# A helical minibinder against a bacterial PilZ domain

A tyrosine on one of the target's strands lay where the binder's two helices, and the loop joining them, converged. The target was a bacterial PilZ domain-containing protein, and the binder was 66 residues long. All structures and binding effects described here were computed, and none was measured.

Target sequence: MNLFSRERRRKERRQRMATVVFTVQSGRDPSRVSSPVTGVVRDLSTLGMSVITPKIAPDGIHVMYDTLMTTRNRVDATVFVEGDPPVHVTGRVVWFRGAEEPKGSYVFGMQFDQPTAEFEEGLNLK

Starting binder: NEEAIARVIEMMIQETESFLRHMRFYRDRARSGNWTDDDRQAVKSALSDYREDMDILIAALRRLLQ

Folding the sequences together gives this model.
């Protein structure tokens, strides 16, 4: 198996249709939890995911807050992979940027607090 | 108590770097025509967080400097 074949298989597995519903909890004030936001999962692995979202700061709680003064904001998410049961994950956002499509949207990457085995083995485990 | 002073300054540096990263992002969104109401809310939140954190750090540093 050559490098391009291996890379293509990994991208195809990550490109399965998946959506996510997430909330953001403030690290500064854990009683503040955002309304849920629906996004599209762009990349997914056992260690994390990237999400295209219409909002980067739902209810004024930014998905990423990375200073030493406060605990980072926490993302609680339910991931819906087509054909699989929903999977709940938690984690921290480690990067964000503007998304090209849809216009005005964002993309962020998050690390899961714990490895999520459900995402490594695919459809046969769900 | 130079170690304590250095720690507070490092925290101030991290706060400023985080704020700068966010402001650069929103500056670029405003220039590109991608500005949304979510961007506006995010900037307001970042301003509030930065001011609150820096007020705490400034007070702490002033006490250490006497």
């Amino acid at each position: 198996m050559n490098l391009f074949s291996r890379e293509r298989r990994r991208k195809e597995r990550r490109q399965r249709m998946a959506t996510v519903v997430f909330t953001v909890q403030s690290g500064r004030d854990p009683s503040r939890v955002s309304s849920p936001v629906t996004g599209v999962v762009r990349d997914l692995s056992t260690l994390g995911m990237s999400v295209i979202t219409p909002k980067i700061a739902p209810d004024g709680i930014h998905v990423m807050y990375d200073t030493l003064m406060t605990t980072r904001n926490r993302v609680d998410a339910t991931v819906f992979v087509e054909g699989d049961p929903p999977v709940h994950v938690t984690g921290r956002v480690v990067w964000f940027r503007g998304a090209e499509e849809p216009k005005g949207s964002y993309v962020f990457g998050m690390q899961f607090d714990q490895p999520t085995a459900e995402f490594e083995e695919g459809l046969n485990l769900k | 108590n130079e170690e304590a002073i250095a720690r507070v300054i490092e925290m101030m540096i991290q706060e400023t770097e985080s704020f700068l990263r966010h402001m650069r992002f929103y500056r670029d969104r405003a220039r590109s025509g991608n500005w949304t109401d979510d961007d506006r809310q995010a900037v307001k939140s970042a301003l509030s967080d930065y001011r609150e954190d820096m007020d705490i750090l400034i007070a702490a540093l002033r006490r250490l400097l006497q």

That tyrosine was Tyr106. From there the site ran past the target's Phe96 and His62 to a loop spanning Tyr65 to Met69, with Arg28 facing the binder's second helix. Each mutant was built on, and compared with, the best design so far, called the baseline.

## The periphery and the Tyr106 end

The binder's Arg62, late in helix 2, had no stable contact with the target. The prediction for R62Q was essentially no change in binding. Glutamine made no lasting contact either, so this charge probably mattered little, and the swap was not kept.

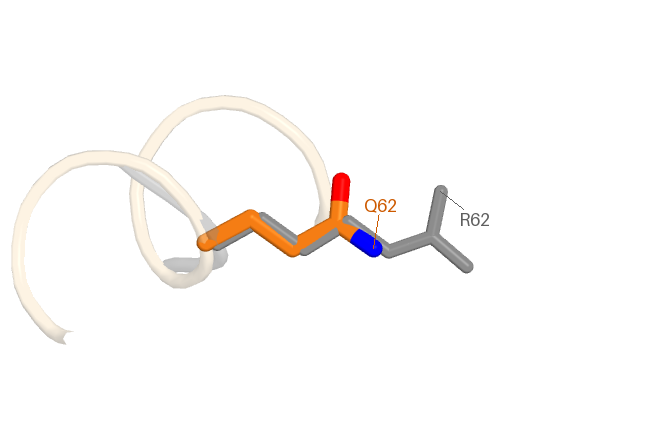
R62Q, with the old side chain gray and the new one orange; target residues, blue in the close-ups, are too distant to appear. These views use one predicted model apiece and draw its polar contacts as dashes; only those that persist from model to model count as bonds in the text.

R29A shortened a helix 1 arginine that lay against the target's Gly104 and Tyr106, hydrogen bonding to Tyr106 and to the backbone of Gly104 and Ser105. With it in place, the binder was predicted to underperform the baseline. Alanine only grazed Tyr106, and probably lacked both the reach and the hydrogen bond donors this loop called for.

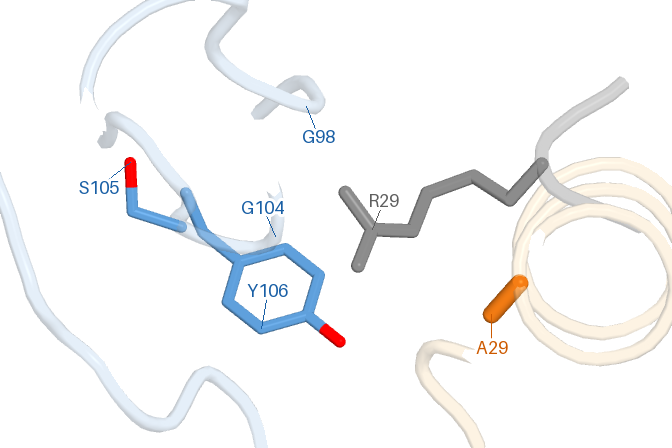
R29A beside the target's Gly104, Ser105 and Tyr106.

## The aromatic patch and its surroundings

The binder was next altered by H22L, where the helix 1 histidine had rested on the target's His62 and Phe96. Its predicted grip was greatly tightened. Leucine kept those neighbors and added the target's Tyr65, although the binder's Arg21 lost its salt bridge to Asp66. A nonpolar side chain plausibly suited these rings better than a histidine, whose nitrogens are costly to bury without partners. This mutant became the baseline.

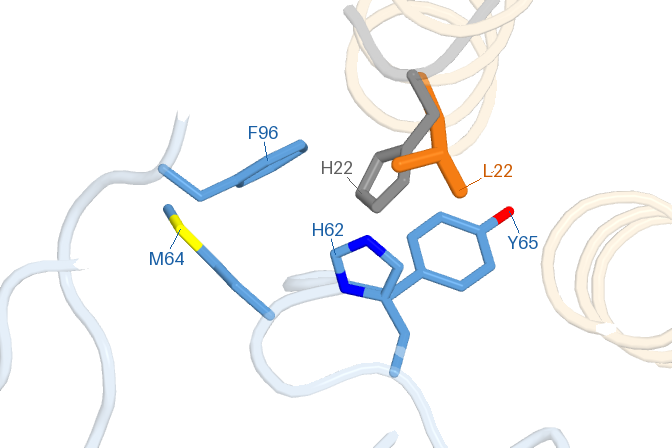
H22L among the target's His62, Tyr65 and Phe96.

In helix 2, Asp49 formed a salt bridge with the target's Arg28. Carrying D49Y, the binder formed a modelled interaction weaker than that of the baseline. Tyrosine still touched Arg28 and hydrogen bonded to the target's Arg32, but a neutral ring apparently could not make up for the lost charge pair.

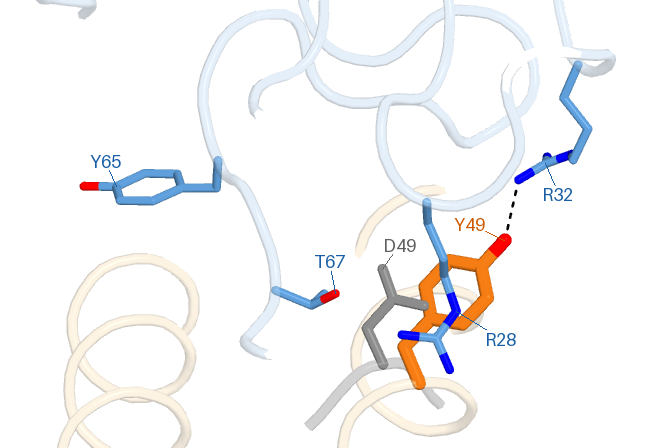
D49Y with the target's Arg28 and Arg32.

Glu15, in helix 1, lay against the target's Thr67 and hydrogen bonded to it. With E15H, the binder's predicted hold loosened sharply. Histidine touched Thr67 and Leu68 without making that bond, and the binder's Ser18 lost its bond to the backbone of the target's Asp66. The flexible carboxylate had probably helped seat the helix along this loop.

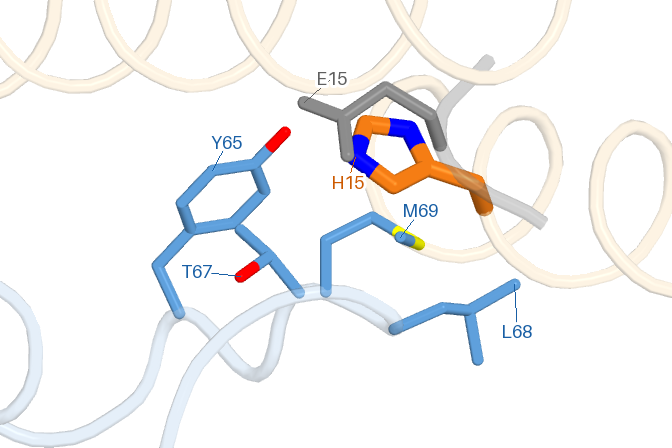
E15H facing the target's Thr67 and Leu68.

The binder's Ser45, in helix 2, hydrogen bonded to the backbone of the target's Gly60. The prediction for S45G was a worse binder. Glycine scarcely reached Gly60; the missing hydroxyl was one likely cost, and glycine's tendency to destabilize helices another.

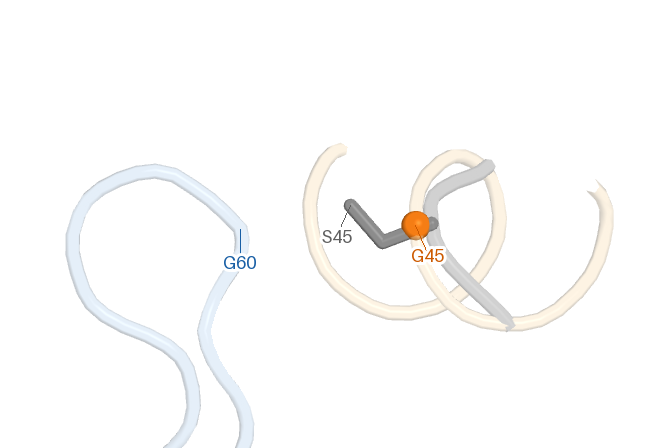
S45G opposite the target's Gly60.

## Across both helices

L22G, D28E and D49Y came together. The binder's Leu22 had sat in the aromatic patch, its Asp28 had no lasting partner, and its Asp49 had paired with the target's Arg28. With these in place, the binder was predicted to fall far short of the baseline. The model could not place it reliably, so no new contacts could be read. Losing both the leucine and the salt bridge was a plausible cause, though their shares could not be separated.

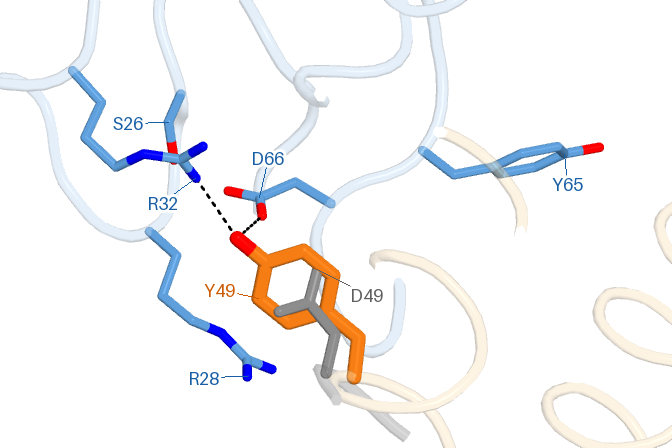
D49Y, one of this mutant's swaps, near the target's Arg28, Arg32 and Tyr65.

The binder was then altered by F19Y, Y50W and E52F. Its Phe19 and Tyr50 had only brushed the target's Tyr65, while Glu52 formed a salt bridge with Arg28. The computed grip was loosened considerably. The new rings at 19 and 50 stayed marginal to Tyr65, and Phe52 hardly met Arg28. The lost charge pair may have contributed, but no swap was tested alone.

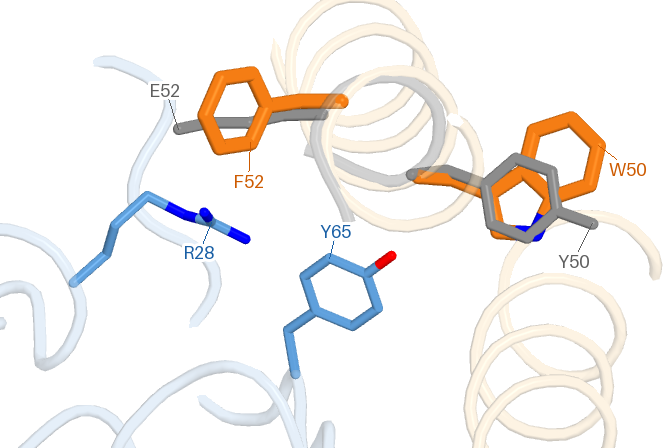
E52F and Y50W near the target's Arg28 and Tyr65.

S18M, L22K and D38E touched widely spaced parts of the interface. The binder's Ser18 had bonded to the backbone of the target's Asp66, Leu22 occupied the aromatic patch, and Asp38 bonded to the target's Tyr106 and the backbone of its Ile56 and Ala57. Carrying these swaps, the binder formed a predicted interaction much weaker than the baseline's. No dependable binding position emerged. A charge in the patch, a missing hydroxyl or an overlong acid could each have been responsible.

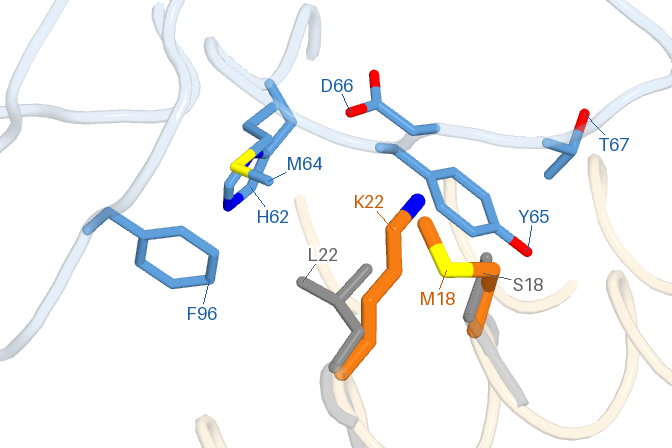
S18M and L22K, laid onto the earlier design's pose, near the target's His62, Tyr65, Asp66 and Phe96.

## The Asp66 loop and Arg28

V8T, M11V and Q14H all fell early in helix 1. Val8 had no regular partner, Met11 touched the target's Met69, and Gln14 touched its Leu68. With these swaps, the predicted hold tightened. Thr8 stayed out of contact and Val11 only skimmed Met69, but His14 lay along the target's Asp66, Thr67 and Leu68, and the binder's Arg21 regained its salt bridge to Asp66. Fuller coverage of the loop was a likely reason, though no single swap could be credited. All three entered the baseline.

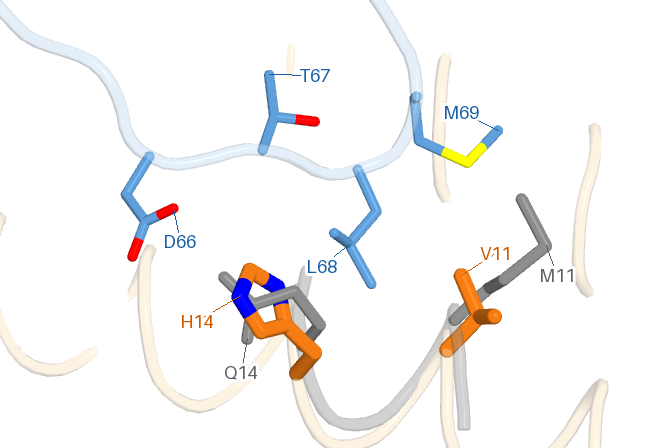
Q14H and M11V along the target's Asp66, Thr67, Leu68 and Met69.

D49Y was tried on this new baseline, where the binder's Asp49 still paired with the target's Arg28. The prediction was a far worse binder. Tyrosine again touched Arg28 and bonded to Arg32 without a salt bridge, and the binder's His14 lost contact with the target's Asp66 and Thr67. The same direction on two backgrounds strengthened the case for an acid here.

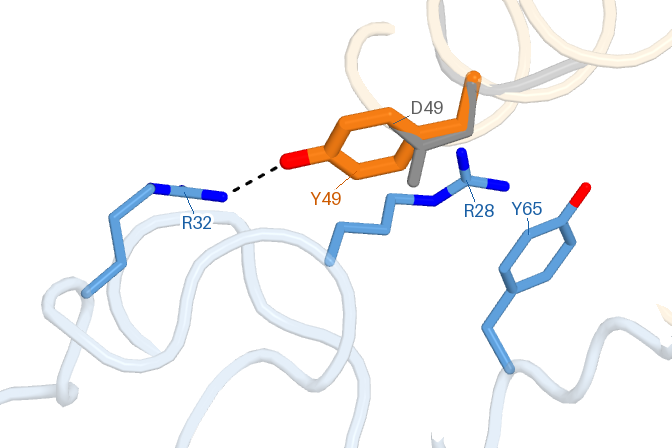
D49Y beside the target's Arg28, Arg32 and Tyr65.

V11M, H14E and R21E replaced the binder's valine near Met69, its histidine along the loop, and its arginine paired with the target's Asp66. With these in place, the binder was predicted to trail the baseline badly. Met11 and Glu14 found no stable partners, while Glu21 hydrogen bonded to the target's Tyr65 instead. Added negative charge near Asp66 probably repelled the loop, although the swaps were not isolated.

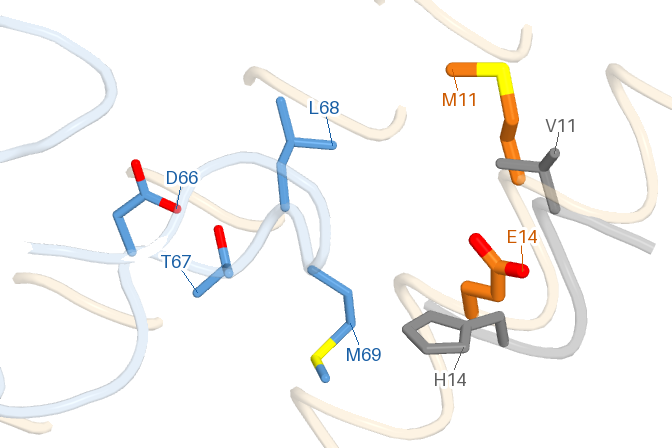
H14E and V11M opposite the target's Asp66 to Met69.

The binder was altered by E15D, D53R and I56L. Its Glu15 had bonded to the target's Thr67 and the Leu68 backbone, Asp53 had paired with Arg28, and both Asp53 and Ile56 touched the target's Met69. The modelled grip was greatly loosened. With the binding position uncertain, chemistry offered only suspects: an arginine facing Arg28, and an acid perhaps too short to reach Thr67.

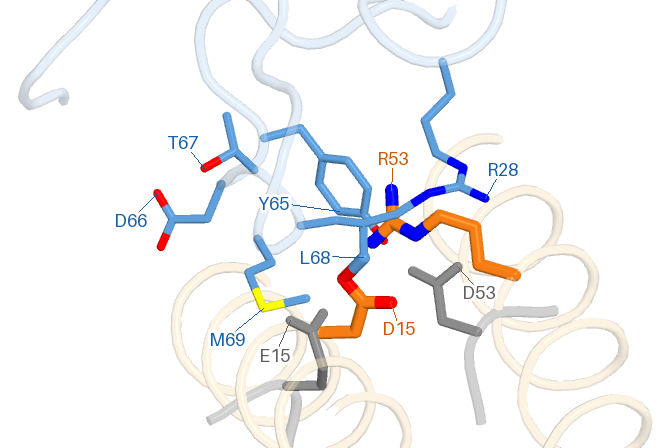
D53R and E15D near the target's Arg28, Thr67 and Met69.

## The periphery and the faces toward Tyr106 and His62

R62Q was revisited, with the binder's Arg62 still lacking a stable partner. Carrying it, the binder formed a predicted interaction that roughly matched the baseline's. Glutamine again stayed clear of the target, consistent with a position outside the interface, and the baseline was retained.

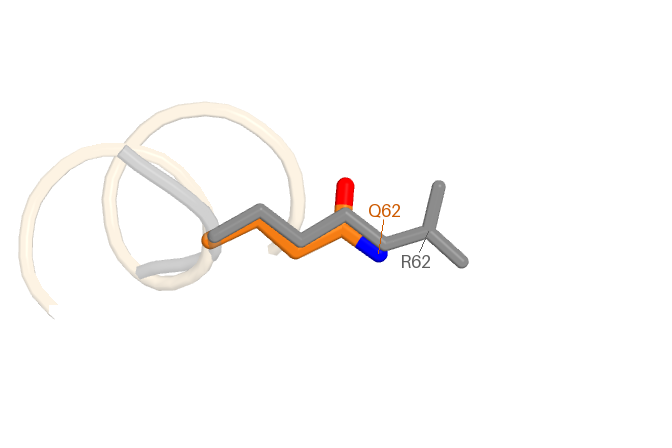
R62Q, with no target residue near enough to draw.

R29H, A42S and D53G were combined. The binder's Arg29 had bonded to the target's Tyr106 and Gly104 backbone, Ala42 had lightly touched Ala57 and His62, and Asp53 had paired with Arg28. With these swaps, the predicted hold loosened markedly. The complex could not be modelled with confidence. Shortening Arg29 had been unfavorable before, and removing an acid beside Arg28 may have compounded it.

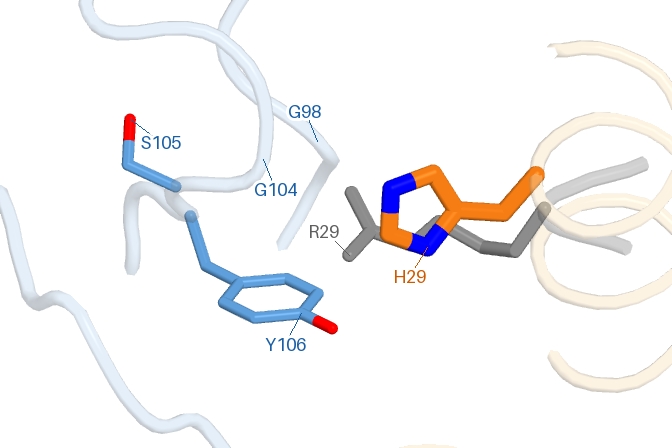
R29H, from this mutant, near the target's Gly104 and Tyr106.

A42V, D49W and Y50W enlarged side chains along helix 2. Ala42 had sat at the fringe of the target's Ala57 and His62, Asp49 paired with Arg28, and Tyr50 just reached Tyr65. The prediction was a much poorer binder. No trustworthy arrangement was found; crowding and the loss of the acid at 49 were both possible causes.

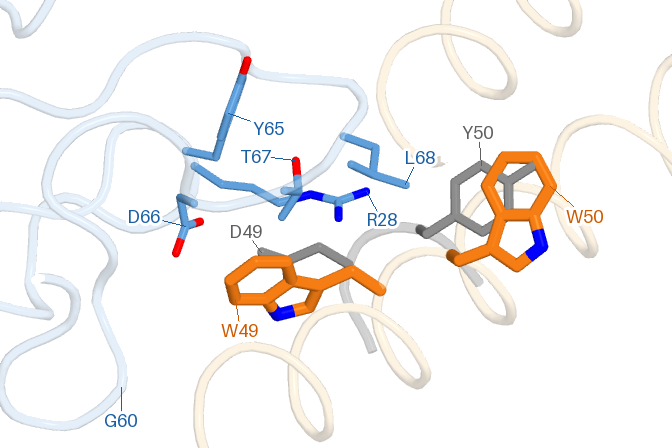
D49W and Y50W near the target's Arg28 and Tyr65.

The binder's Tyr26, in helix 1, rested against the target's His62 and hydrogen bonded to it. With Y26L in place, the binder was predicted to underperform the baseline by a wide margin. Leucine made no lasting target contact, probably because it lacked tyrosine's reach and hydroxyl.

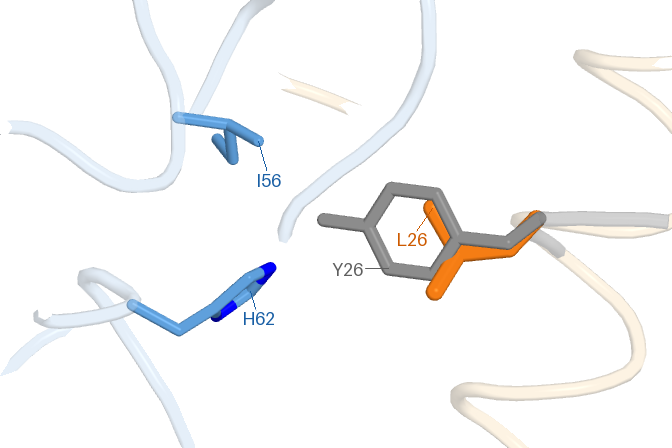
Y26L near the target's Ile56 and His62.

## The whole interface

The best design carried V8T, M11V, Q14H and H22L. It was predicted to bind far better than the start, with a confidently modelled interface.

Final binder: NEEAIARTIEVMIHETESFLRLMRFYRDRARSGNWTDDDRQAVKSALSDYREDMDILIAALRRLLQ

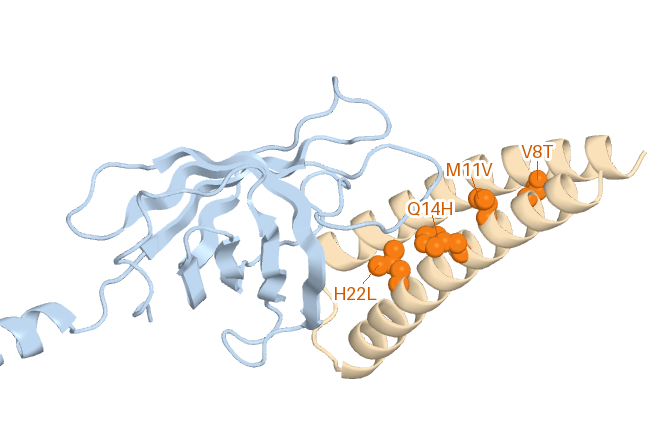
The final complex, with the target pale blue, the binder pale orange and the side chains changed from the start as orange spheres.

On helix 1, the predictions favored a nonpolar leucine at binder position 22, against the target's Tyr65 and Phe96, and a tyrosine at 26 to reach His62. They favored a long hydrogen bond donor, Arg29, for the target's Gly104 and Tyr106, and Glu15 for Thr67. The binder's His14, Ser18 and Arg21 suited the Asp66 loop, though the evidence came from combined swaps.

On helix 2, they favored Ser45 for the target's Gly60 backbone and an acid at 49 for Arg28, with weaker evidence for acids at 52 and 53. The binder's Phe25, Asp38 and Asp39 surrounded Tyr106 in the final model, but none was varied alone.

The predictions argued against trading the acids near Arg28 for rings, or trimming side chains that supplied hydrogen bonds. Less certainly, they disfavored negative charge facing Asp66, and glycine or lysine at binder position 22. What they rewarded was nonpolar contact at the aromatic patch, with polar partners of suitable length and charge around it.